# Replacements in an antibody Fv directed at a BrnT family toxin

The target is a BrnT family toxin from Rhodobacterales, possibly a single domain of it. Its site spans a largely hydrophobic strand surface, a polar helical stretch and adjoining loops.

Target sequence: MRFSWDEAKREAVLAKHGIDFVDILPMFAGRLLVIPSHRDEPRWLAIGMVDGLEYAVVFTRRGDELRLISARRAKRNERRHYHAHEP

Starting Fv: VH: QVQLVQSGPEVKKPGASVKVSCKASGYTLEYHYLSWVRQAPGQGLEWLGWIFPLLGLPNYAQKFQGRVTMTTDTSTSTASMELRSLRSDDTAVYYCARQVYPKEDDDDDDRGIWFDPWGQGTLVTVSS VL: DIQMTQSPVSLSASVGDRVTITCRASQSIFNNLNWYQQKPGRAPKLLIYYASKLHTGGPSRFSGRGSETEFSLTISSLQPEDFATYYCQQLWSTPYTFGQGTKLEIK

Co-folded model of the target and the binder:
């Protein structure tokens, strides 16, 4: 699986949320809860875990790549839903 | 118009496998979870699992783990469910169904999902 | 797995009647419950999602209530096309289990 992003957006997210897109990529190797994130564009919110913490990542598809748009810590209800879908 | 059109009925012997296909039109198959549900004659509905085609992420109900494989081919907008090691109690109508969500304008954490549309169903009969 | 129990299993009623079907979850599912209608030989059709929200284009005589573990579907004035089997389904956690169904028959 290949990823891309806007470098200026990566820097902005890191400054605002303390989250680097590069460091969040392992989330996609684990269990995900994926929800549509936008009415008019093909965007999704992925909820998953890195190092015992839950994150929420907005992404889209560009060609063969998943393009990361935003990342933050998951909200309380998002965490609740994620853990309710455990096997 | 959003539609799911399934392959025709199948008759199989115990121990065989069956593959049911589901062709999507009117929406982009890879953007939605697709669930598979079955209904034995005169019985209720049983969820087998789902797949998210964009990421190739299946989730199978424990009862079917190891016997079921769900796949998609986005070039033909077709999903498939294969059930192996068939038994007579696998006789059922098998449905595919698209999982749908409200769009993002709901800012609270509560998001409903539902199954719409359903395919027309595929009867699989397993008998010796 | 979350068990969904519907009541009654079957019901006879006349056109114009008000009927209520109930569904109980073995644990809290909050509002993550849907109602489907199924006619013989046909696939299920969504009526109500998120416990109480009517699917777009659905008849206004259908309404859903409840939360947590106790839910109901009410049809305020039965029409001939409403005689069918009704299923609830929880979508809080996988497997997405269904109730056993309620068959609504013409009296």
């Amino acid at each position: 699986m290949r990823f891309s992003w806007d470098e200026a957006k990566r820097e902005a997210v890191l400054a605002k949320h303390g989250i680097d897109f590069v460091d969040i990529l392992p989330m996609f190797a684990g269990r995900l809860l994926v929800i549509p994130s936008h009415r008019d564009e093909p965007r999704w919110l992925a909820i998953g875990m890195v190092d015992g913490l839950e994150y929420a990542v907005v992404f889209t598809r560009r060609g063969d790549e998943l393009r990361l748009i935003s990342a933050r810590r998951a909200k309380r209800n998002e965490r609740r839903h994620y853990h309710a879908h455990e096997p | 118009q959003v539609q799911l059109v399934q392959s025709g009925p199948e008759v199989k012997k115990p121990g065989a496998s069956v593959k049911v296909s589901c062709k999507a039109s009117g929406y982009t198959l890879e953007y939605h979870y697709l669930s598979w549900v079955r209904q034995a004659p005169g019985q209720g509905l049983e969820w087998l699992g789902w797949i998210f085609p964009l990421l190739g992420l299946p989730n199978y109900a424990q009862k079917f783990q190891g016997r079921v494989t769900m796949t998609t081919d986005t070039s033909t907008s077709t999903a498939s469910m294969e059930l192996r090691s068939l038994r007579s109690d696998d006789t059922a109508v098998y449905y595919c169904a698209r999982q749908v969500y409200p769009k993002e304008d709901d800012d609270d954490d509560d998001r409903g999902i539902w199954f719409d549309p359903w395919g027309q169903g595929t009867l699989v009969t397993v008998s010796s | 797995d979350i068990q969904m129990t519907q009541s009654p299993v079957s019901l006879s009623a006349s056109v114009g009647d008000r009927v209520t079907i109930t569904c109980r979850a073995s644990q809290s599912i909050f509002n993550n419950l849907n109602w489907y209608q199924q006619k013989p030989g046909r696939a299920p059709k969504l009526l109500i999602y998120y416990a109480s929200k009517l699917h777009t284009g659905g008849p206004s005589r259908f309404s859903g209530r409840g939360s947590e573990t106790e839910f109901s579907l009410t049809i305020s004035s039965l029409q001939p096309e409403d005689f069918a089997t009704y299923y609830c389904q929880q979508l809080w956690s996988t497997p997405y289990t269904f109730g056993q169904g309620t068959k609504l028959e013409i009296k």

Numbering is sequential within each chain. All structures and outcomes are computed, and none is confirmed by experiment. Each variant is built on and compared with the parent, the best design so far.

## Heavy-chain Leu54Phe, Tyr101Asn, Asp109Ser; light-chain Ser93Leu

Heavy-chain Leu54 contacts target Trp44, Phe59 and Arg61, heavy-chain Tyr101 covers target Ile35 and Pro36, and heavy-chain Asp109 lies near target Glu78. Light-chain Ser93 meets target Ala84. Given these replacements, predicted binding drops sharply. No reliable complex emerges; lost aromatic packing at heavy-chain 101 is one possible cause.

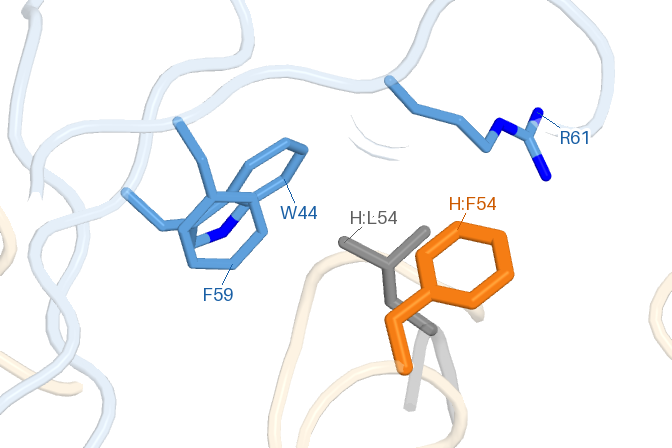
Heavy-chain Leu54Phe on the parent's pose, with the old side chain gray, the new orange, and target Trp44, Phe59 and Arg61 blue. Here and below, any dashes link polar atoms that lie close in one sampled model; the text counts only contacts that most of the models share.

## Heavy-chain Leu55Phe, Tyr101Met; light-chain Leu91Lys, Ser93Tyr

Heavy-chain Leu55 touches target Leu66, light-chain Leu91 has no steady partner, and the other two positions meet target Ile35, Pro36 and Ala84. Grafting this set onto the parent greatly loosens its modelled grip. The pose is too uncertain to implicate any one replacement.

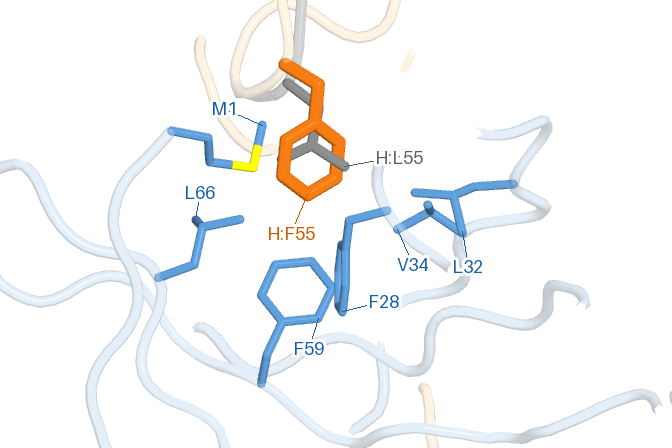
Heavy-chain Leu55Phe on the parent's pose, near target Val34, Phe59 and Leu66.

## Heavy-chain Leu55Met, Asp107Ile; light-chain Trp92Tyr

Light-chain Trp92 lies against target Arg80, His81 and Ala84. Heavy-chain Leu55 meets target Leu66, while heavy-chain Asp107 lacks a steady contact. In this variant, the predicted association is far weaker than in the parent. No dependable pose results, though a smaller ring might cover the helix less well.

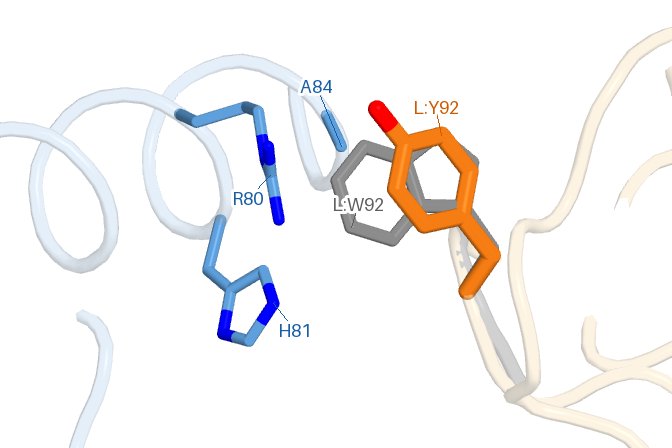
Light-chain Trp92Tyr on the parent's pose, with target Arg80, His81 and Ala84.

## Heavy-chain Asp107Glu, Asp109Gly, Arg111Phe; light-chain Phe30Tyr

In heavy-chain CDR3, Asp107 is unengaged, Asp109 sits near like-charged target Glu78, and Arg111 touches target Ile35 and hydrogen-bonds to the target's Pro36 backbone. Light-chain Phe30 contacts target Arg80. This variant is a stronger predicted binder and becomes the parent.

Heavy-chain Phe111 rests against target Ile35 and His81. Hydrogen bonds link the heavy-chain Glu107 backbone to target Lys75 and heavy-chain Asp110 to target Asn77, while light-chain Tyr30 keeps its predecessor's contact. Relief of charge repulsion and added aromatic packing may both contribute, but neither is isolated.

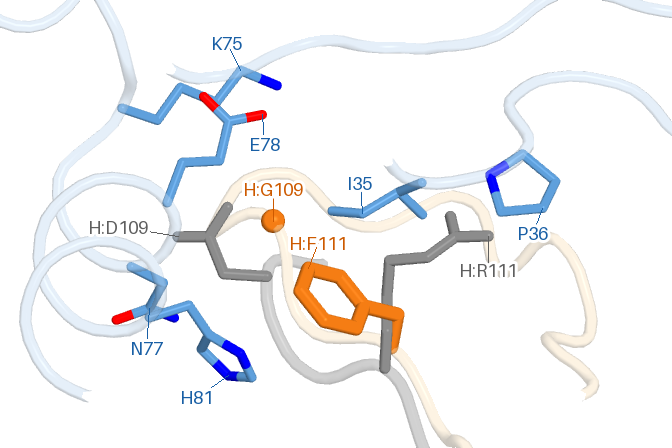
Heavy-chain Arg111Phe and Asp109Gly, with target Ile35, Asn77, Glu78 and His81.

## Heavy-chain Tyr33Phe

This CDR1 tyrosine touches target Val34 and hydrogen-bonds to its backbone. Given phenylalanine, computed binding falls steeply and the pose becomes uncertain. Only the hydroxyl is removed, which suggests that its hydrogen bond anchors the interface.

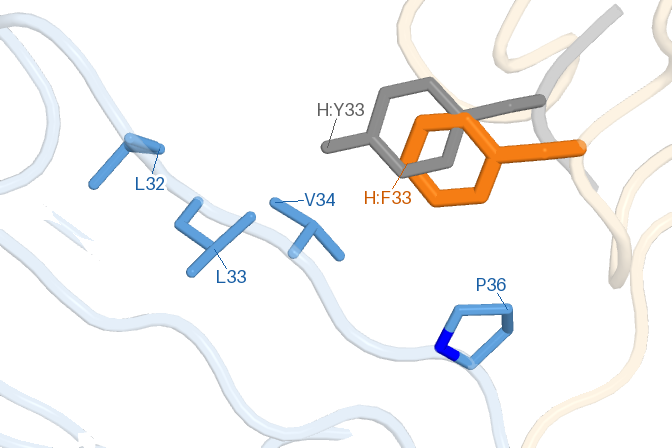
Heavy-chain Tyr33Phe, with target Leu32, Leu33, Val34 and Pro36.

## Heavy-chain Tyr33Lys

The same tyrosine, partner of target Val34, now gives way to lysine. This replacement greatly loosens the predicted grip, leaving no trustworthy pose. A flexible, charged side chain probably cannot mimic a hydroxyl held on a rigid ring.

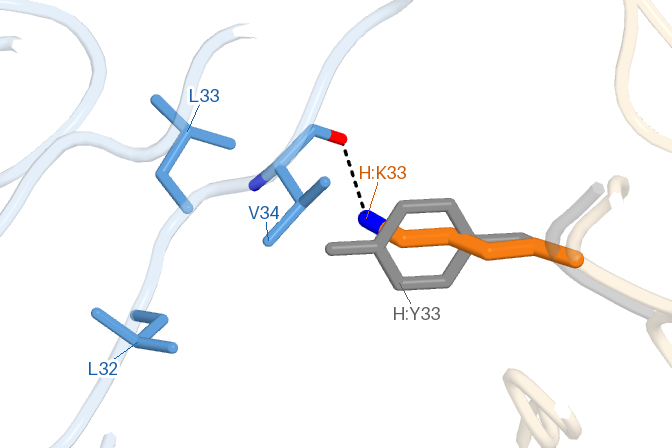
Heavy-chain Tyr33Lys, with target Leu32, Leu33 and Val34.

## Heavy-chain Leu54Gln, Asp108Ile, Gly109His; light-chain Tyr96Arg

On the heavy chain, Leu54 sits by target Trp44, Asp108 hydrogen-bonds to target Asn77, and Gly109 grazes target Asn77 and Glu78. Light-chain Tyr96 hydrogen-bonds to target His85. In this variant, the modelled association is far weaker. Without a reliable pose, lost hydrophobic contact and loop crowding remain conjectures.

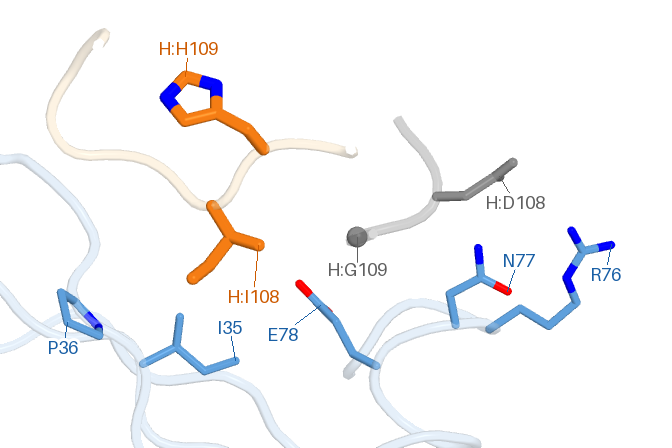
Heavy-chain Asp108Ile and Gly109His on the parent's pose, near target Arg76, Asn77 and Glu78.

## Heavy-chain His32Tyr, Ile113Asn

Neither His32 in CDR1 nor Ile113 in CDR3 steadily contacts the target. This variant is a stronger predicted binder and is carried forward. The tyrosine reaches target Pro36 and His38, the asparagine stays unengaged, and heavy-chain Asp110 loses its bond to target Asn77. The new packing is a plausible cause, though untested alone.

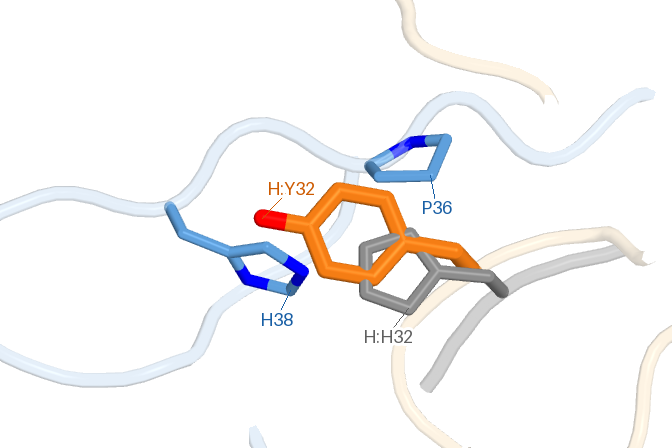
Heavy-chain His32Tyr, with target Pro36 and His38.

## Heavy-chain Leu54Phe

This CDR2 leucine nestles against target Trp44, Phe59 and Arg61. Given phenylalanine, predicted binding drops. The ring keeps those partners and adds target Leu66, so shape may matter more here than extent of contact.

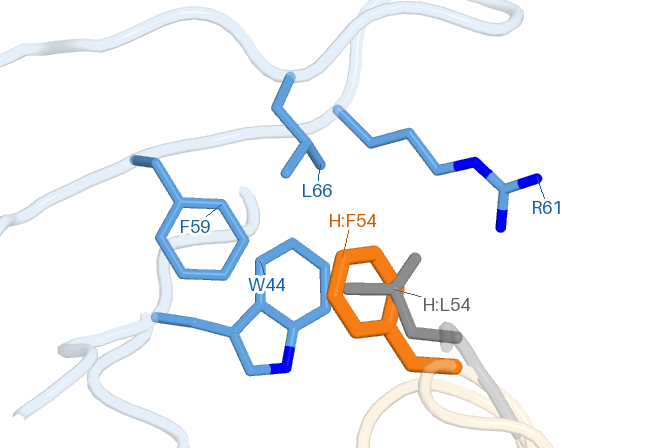
Heavy-chain Leu54Phe, with target Trp44, Phe59, Arg61 and Leu66.

## Heavy-chain Pro102Glu

This CDR3 proline has no steady target partner. Grafting glutamate onto the parent greatly improves its modelled grip, and the replacement is kept. The glutamate is also unengaged, but heavy-chain Asp106 gains a salt bridge and a backbone hydrogen bond to target Lys75, and heavy-chain Trp50 meets target His85. Removing proline's backbone constraint may let the loop settle more favorably.

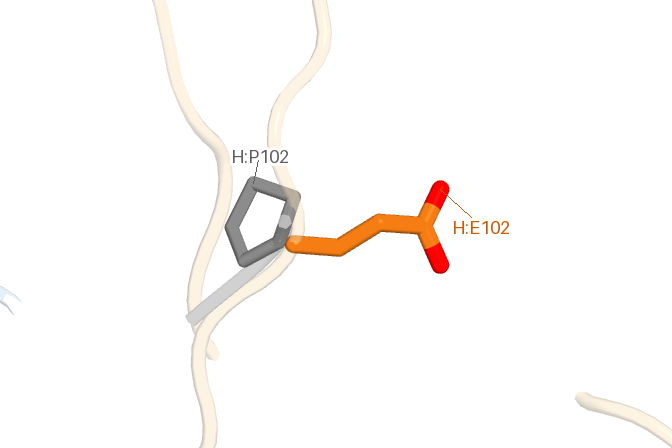
Heavy-chain Pro102Glu, with no target residue close enough to draw.

## Heavy-chain Tyr31Ser, Tyr32Trp, Glu107Gln; light-chain Thr94Ile

On the heavy chain, Tyr31 contacts target His38, Pro42 and Trp44, Tyr32 touches target His38, and Glu107 grazes target Lys75. Light-chain Thr94 skims target Ala84 and His85. In this variant, the predicted association is about as strong as in the parent, which is retained.

The serine hydrogen-bonds through its backbone to target His38 and Trp44, the tryptophan covers target Pro36 and His38, and the isoleucine meets target His85 and Glu86. These gains may offset the packing lost with heavy-chain Tyr31.

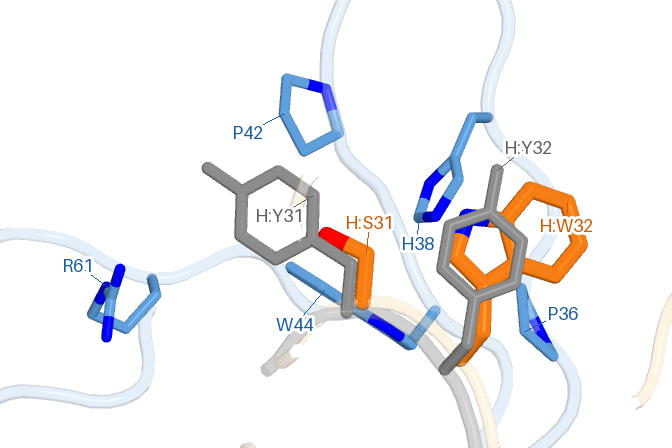
Heavy-chain Tyr31Ser and Tyr32Trp, with target Pro36, His38, Pro42 and Trp44.

## Heavy-chain Pro58Ile, Gly112Ala; light-chain Leu91Ser

Neither heavy-chain residue has a steady partner, and light-chain Leu91 only brushes target His85. This variant is a stronger computed binder and becomes the parent. The new residues are no more engaged, yet heavy-chain Tyr32 regains target Pro36 and the heavy-chain Phe111 backbone hydrogen-bonds to target His81. The benefit is presumably indirect.

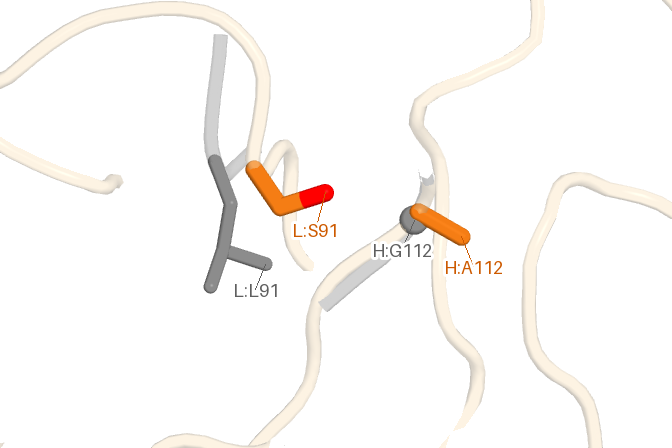
Light-chain Leu91Ser and heavy-chain Gly112Ala, with no target residue near enough to show.

## Heavy-chain Leu55Phe

This CDR2 leucine leans on target Leu66. Given phenylalanine, expected binding drops. The ring adds target Val34 and Phe59, while light-chain Tyr96 loses its packing against target His85. Extra bulk may shift the Fv on the site.

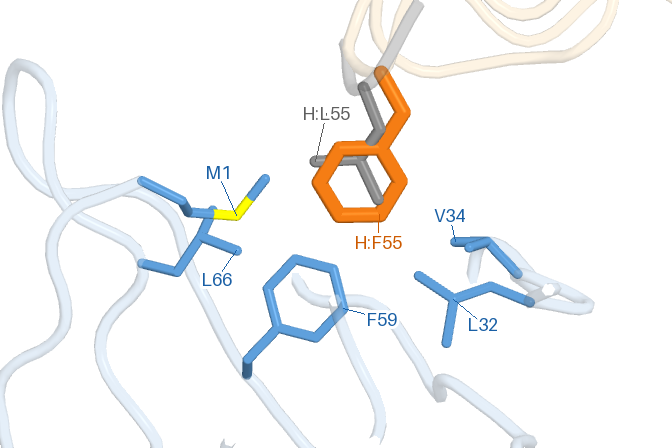
Heavy-chain Leu55Phe, with target Val34, Phe59 and Leu66.

## Light-chain Ser91Asn

This CDR3 serine makes marginal contact with target His85. Grafting asparagine onto the parent leaves its predicted grip essentially unchanged, and serine stays. Contact remains marginal, which may explain the tolerance, although heavy-chain Phe111 loses its hydrogen bond to target His81.

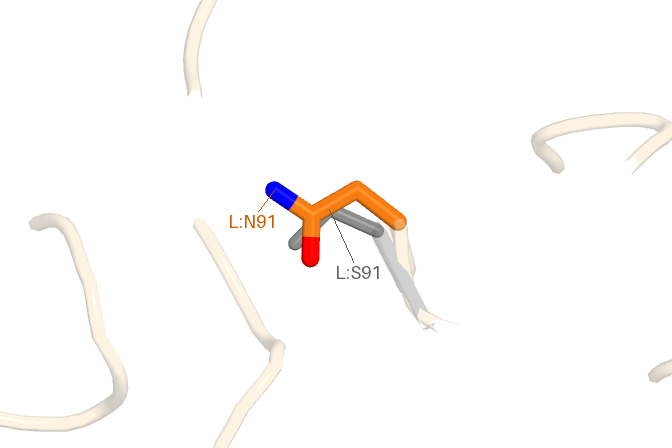
Light-chain Ser91Asn, with no target residue within drawing distance.

## Heavy-chain Asp110Ser

This CDR3 aspartate touches target Asn77 and hydrogen-bonds to target His81. In this variant, the modelled association roughly matches the parent's, and aspartate stays. The serine hydrogen-bonds to target Asn77, but heavy-chain Asp106 releases target Lys75 and heavy-chain Lys103 approaches like-charged target Arg72 and Lys75. The contacts do not explain the level outcome.

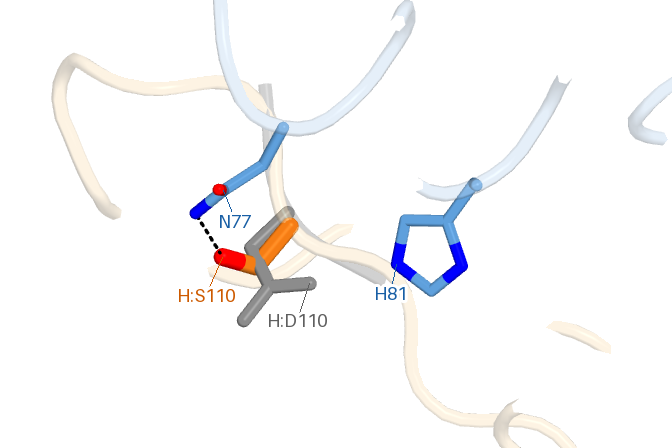
Heavy-chain Asp110Ser, with target Asn77 and His81.

## Heavy-chain Tyr32His, Phe52Gly, Leu54Ser

The tyrosine covers target Pro36 and His38, the phenylalanine target Val34 and Trp44, and the leucine target Trp44, Phe59 and Arg61. This variant is a weaker predicted binder. The histidine makes only glancing contact, the glycine has no steady partner, and heavy-chain Glu30 loses its salt bridge to target Arg61. The serine and neighboring residues still reach the strands, but probably cannot replace the lost hydrophobic bulk.

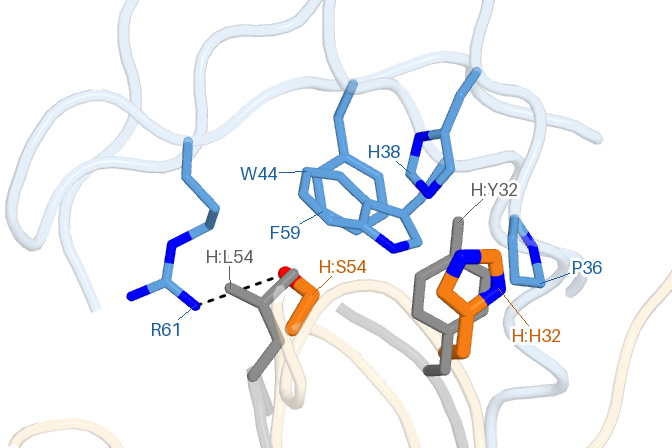
Heavy-chain Leu54Ser and Tyr32His, with target Pro36, His38, Trp44, Phe59 and Arg61.

## Heavy-chain Tyr31Asp; light-chain Tyr96Gln

Heavy-chain Tyr31 contacts target Pro42 and Trp44, and light-chain Tyr96 touches and hydrogen-bonds to target His85. Given both replacements, predicted binding stays about level, and the parent stands. The aspartate forms a salt bridge with target Arg61 and a hydrogen bond to target His38, while the glutamine disengages. The two effects may cancel.

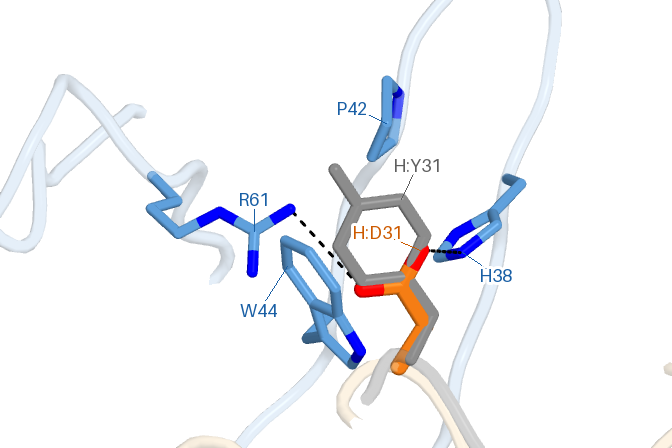
Heavy-chain Tyr31Asp, with target His38, Pro42, Trp44 and Arg61.

## The resulting design and the target's preferences

The best design carries heavy-chain His32Tyr, Pro58Ile, Pro102Glu, Asp107Glu, Asp109Gly, Arg111Phe, Gly112Ala and Ile113Asn, with light-chain Phe30Tyr and Leu91Ser. Its interface is confidently modelled, and its predicted binding far exceeds that of the starting Fv.

Final Fv: VH: QVQLVQSGPEVKKPGASVKVSCKASGYTLEYYYLSWVRQAPGQGLEWLGWIFPLLGLINYAQKFQGRVTMTTDTSTSTASMELRSLRSDDTAVYYCARQVYEKEDDEDGDFANWFDPWGQGTLVTVSS VL: DIQMTQSPVSLSASVGDRVTITCRASQSIYNNLNWYQQKPGRAPKLLIYYASKLHTGGPSRFSGRGSETEFSLTISSLQPEDFATYYCQQSWSTPYTFGQGTKLEIK

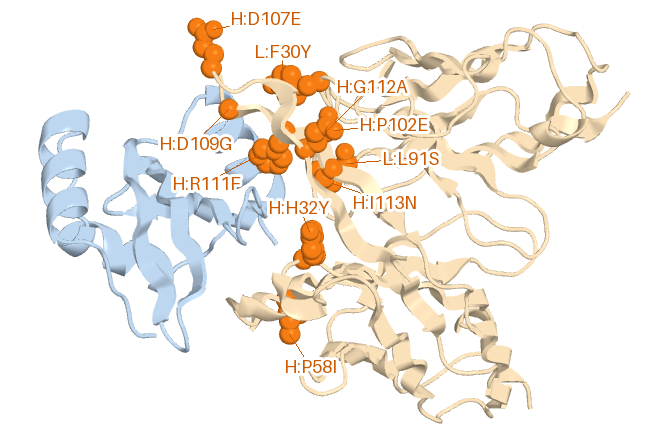
The final complex, with the target pale blue, the Fv pale orange and replaced side chains as orange spheres.

On the strand surface, the predictions favor tyrosine at heavy-chain 33, bonded to the target's Val34 backbone, and leucine at heavy-chain 54 and 55. The best model surrounds these with aromatics at heavy-chain 32, 52 and 101 and pairs heavy-chain Glu30 with target Arg61.

Around the helix, they favor a heavy-chain CDR3 with glutamate rather than proline at 102. That loop presents Asp106 and Asp108 to target Lys75 and Arg76, Gly109 to target Glu78, and Phe111 to target Ile35 and His81, although these contributions are not separated. Light-chain Tyr30, Trp92 and Tyr96 cover the stretch from target Arg80 to His85.

Heavy-chain 31 and 110 and light-chain 91 appear to tolerate small polar residues. The predictions argue against removing the heavy-chain Tyr33 hydroxyl, enlarging heavy-chain Leu54 or Leu55 to phenylalanine, or shrinking several strand-facing hydrophobic side chains at once.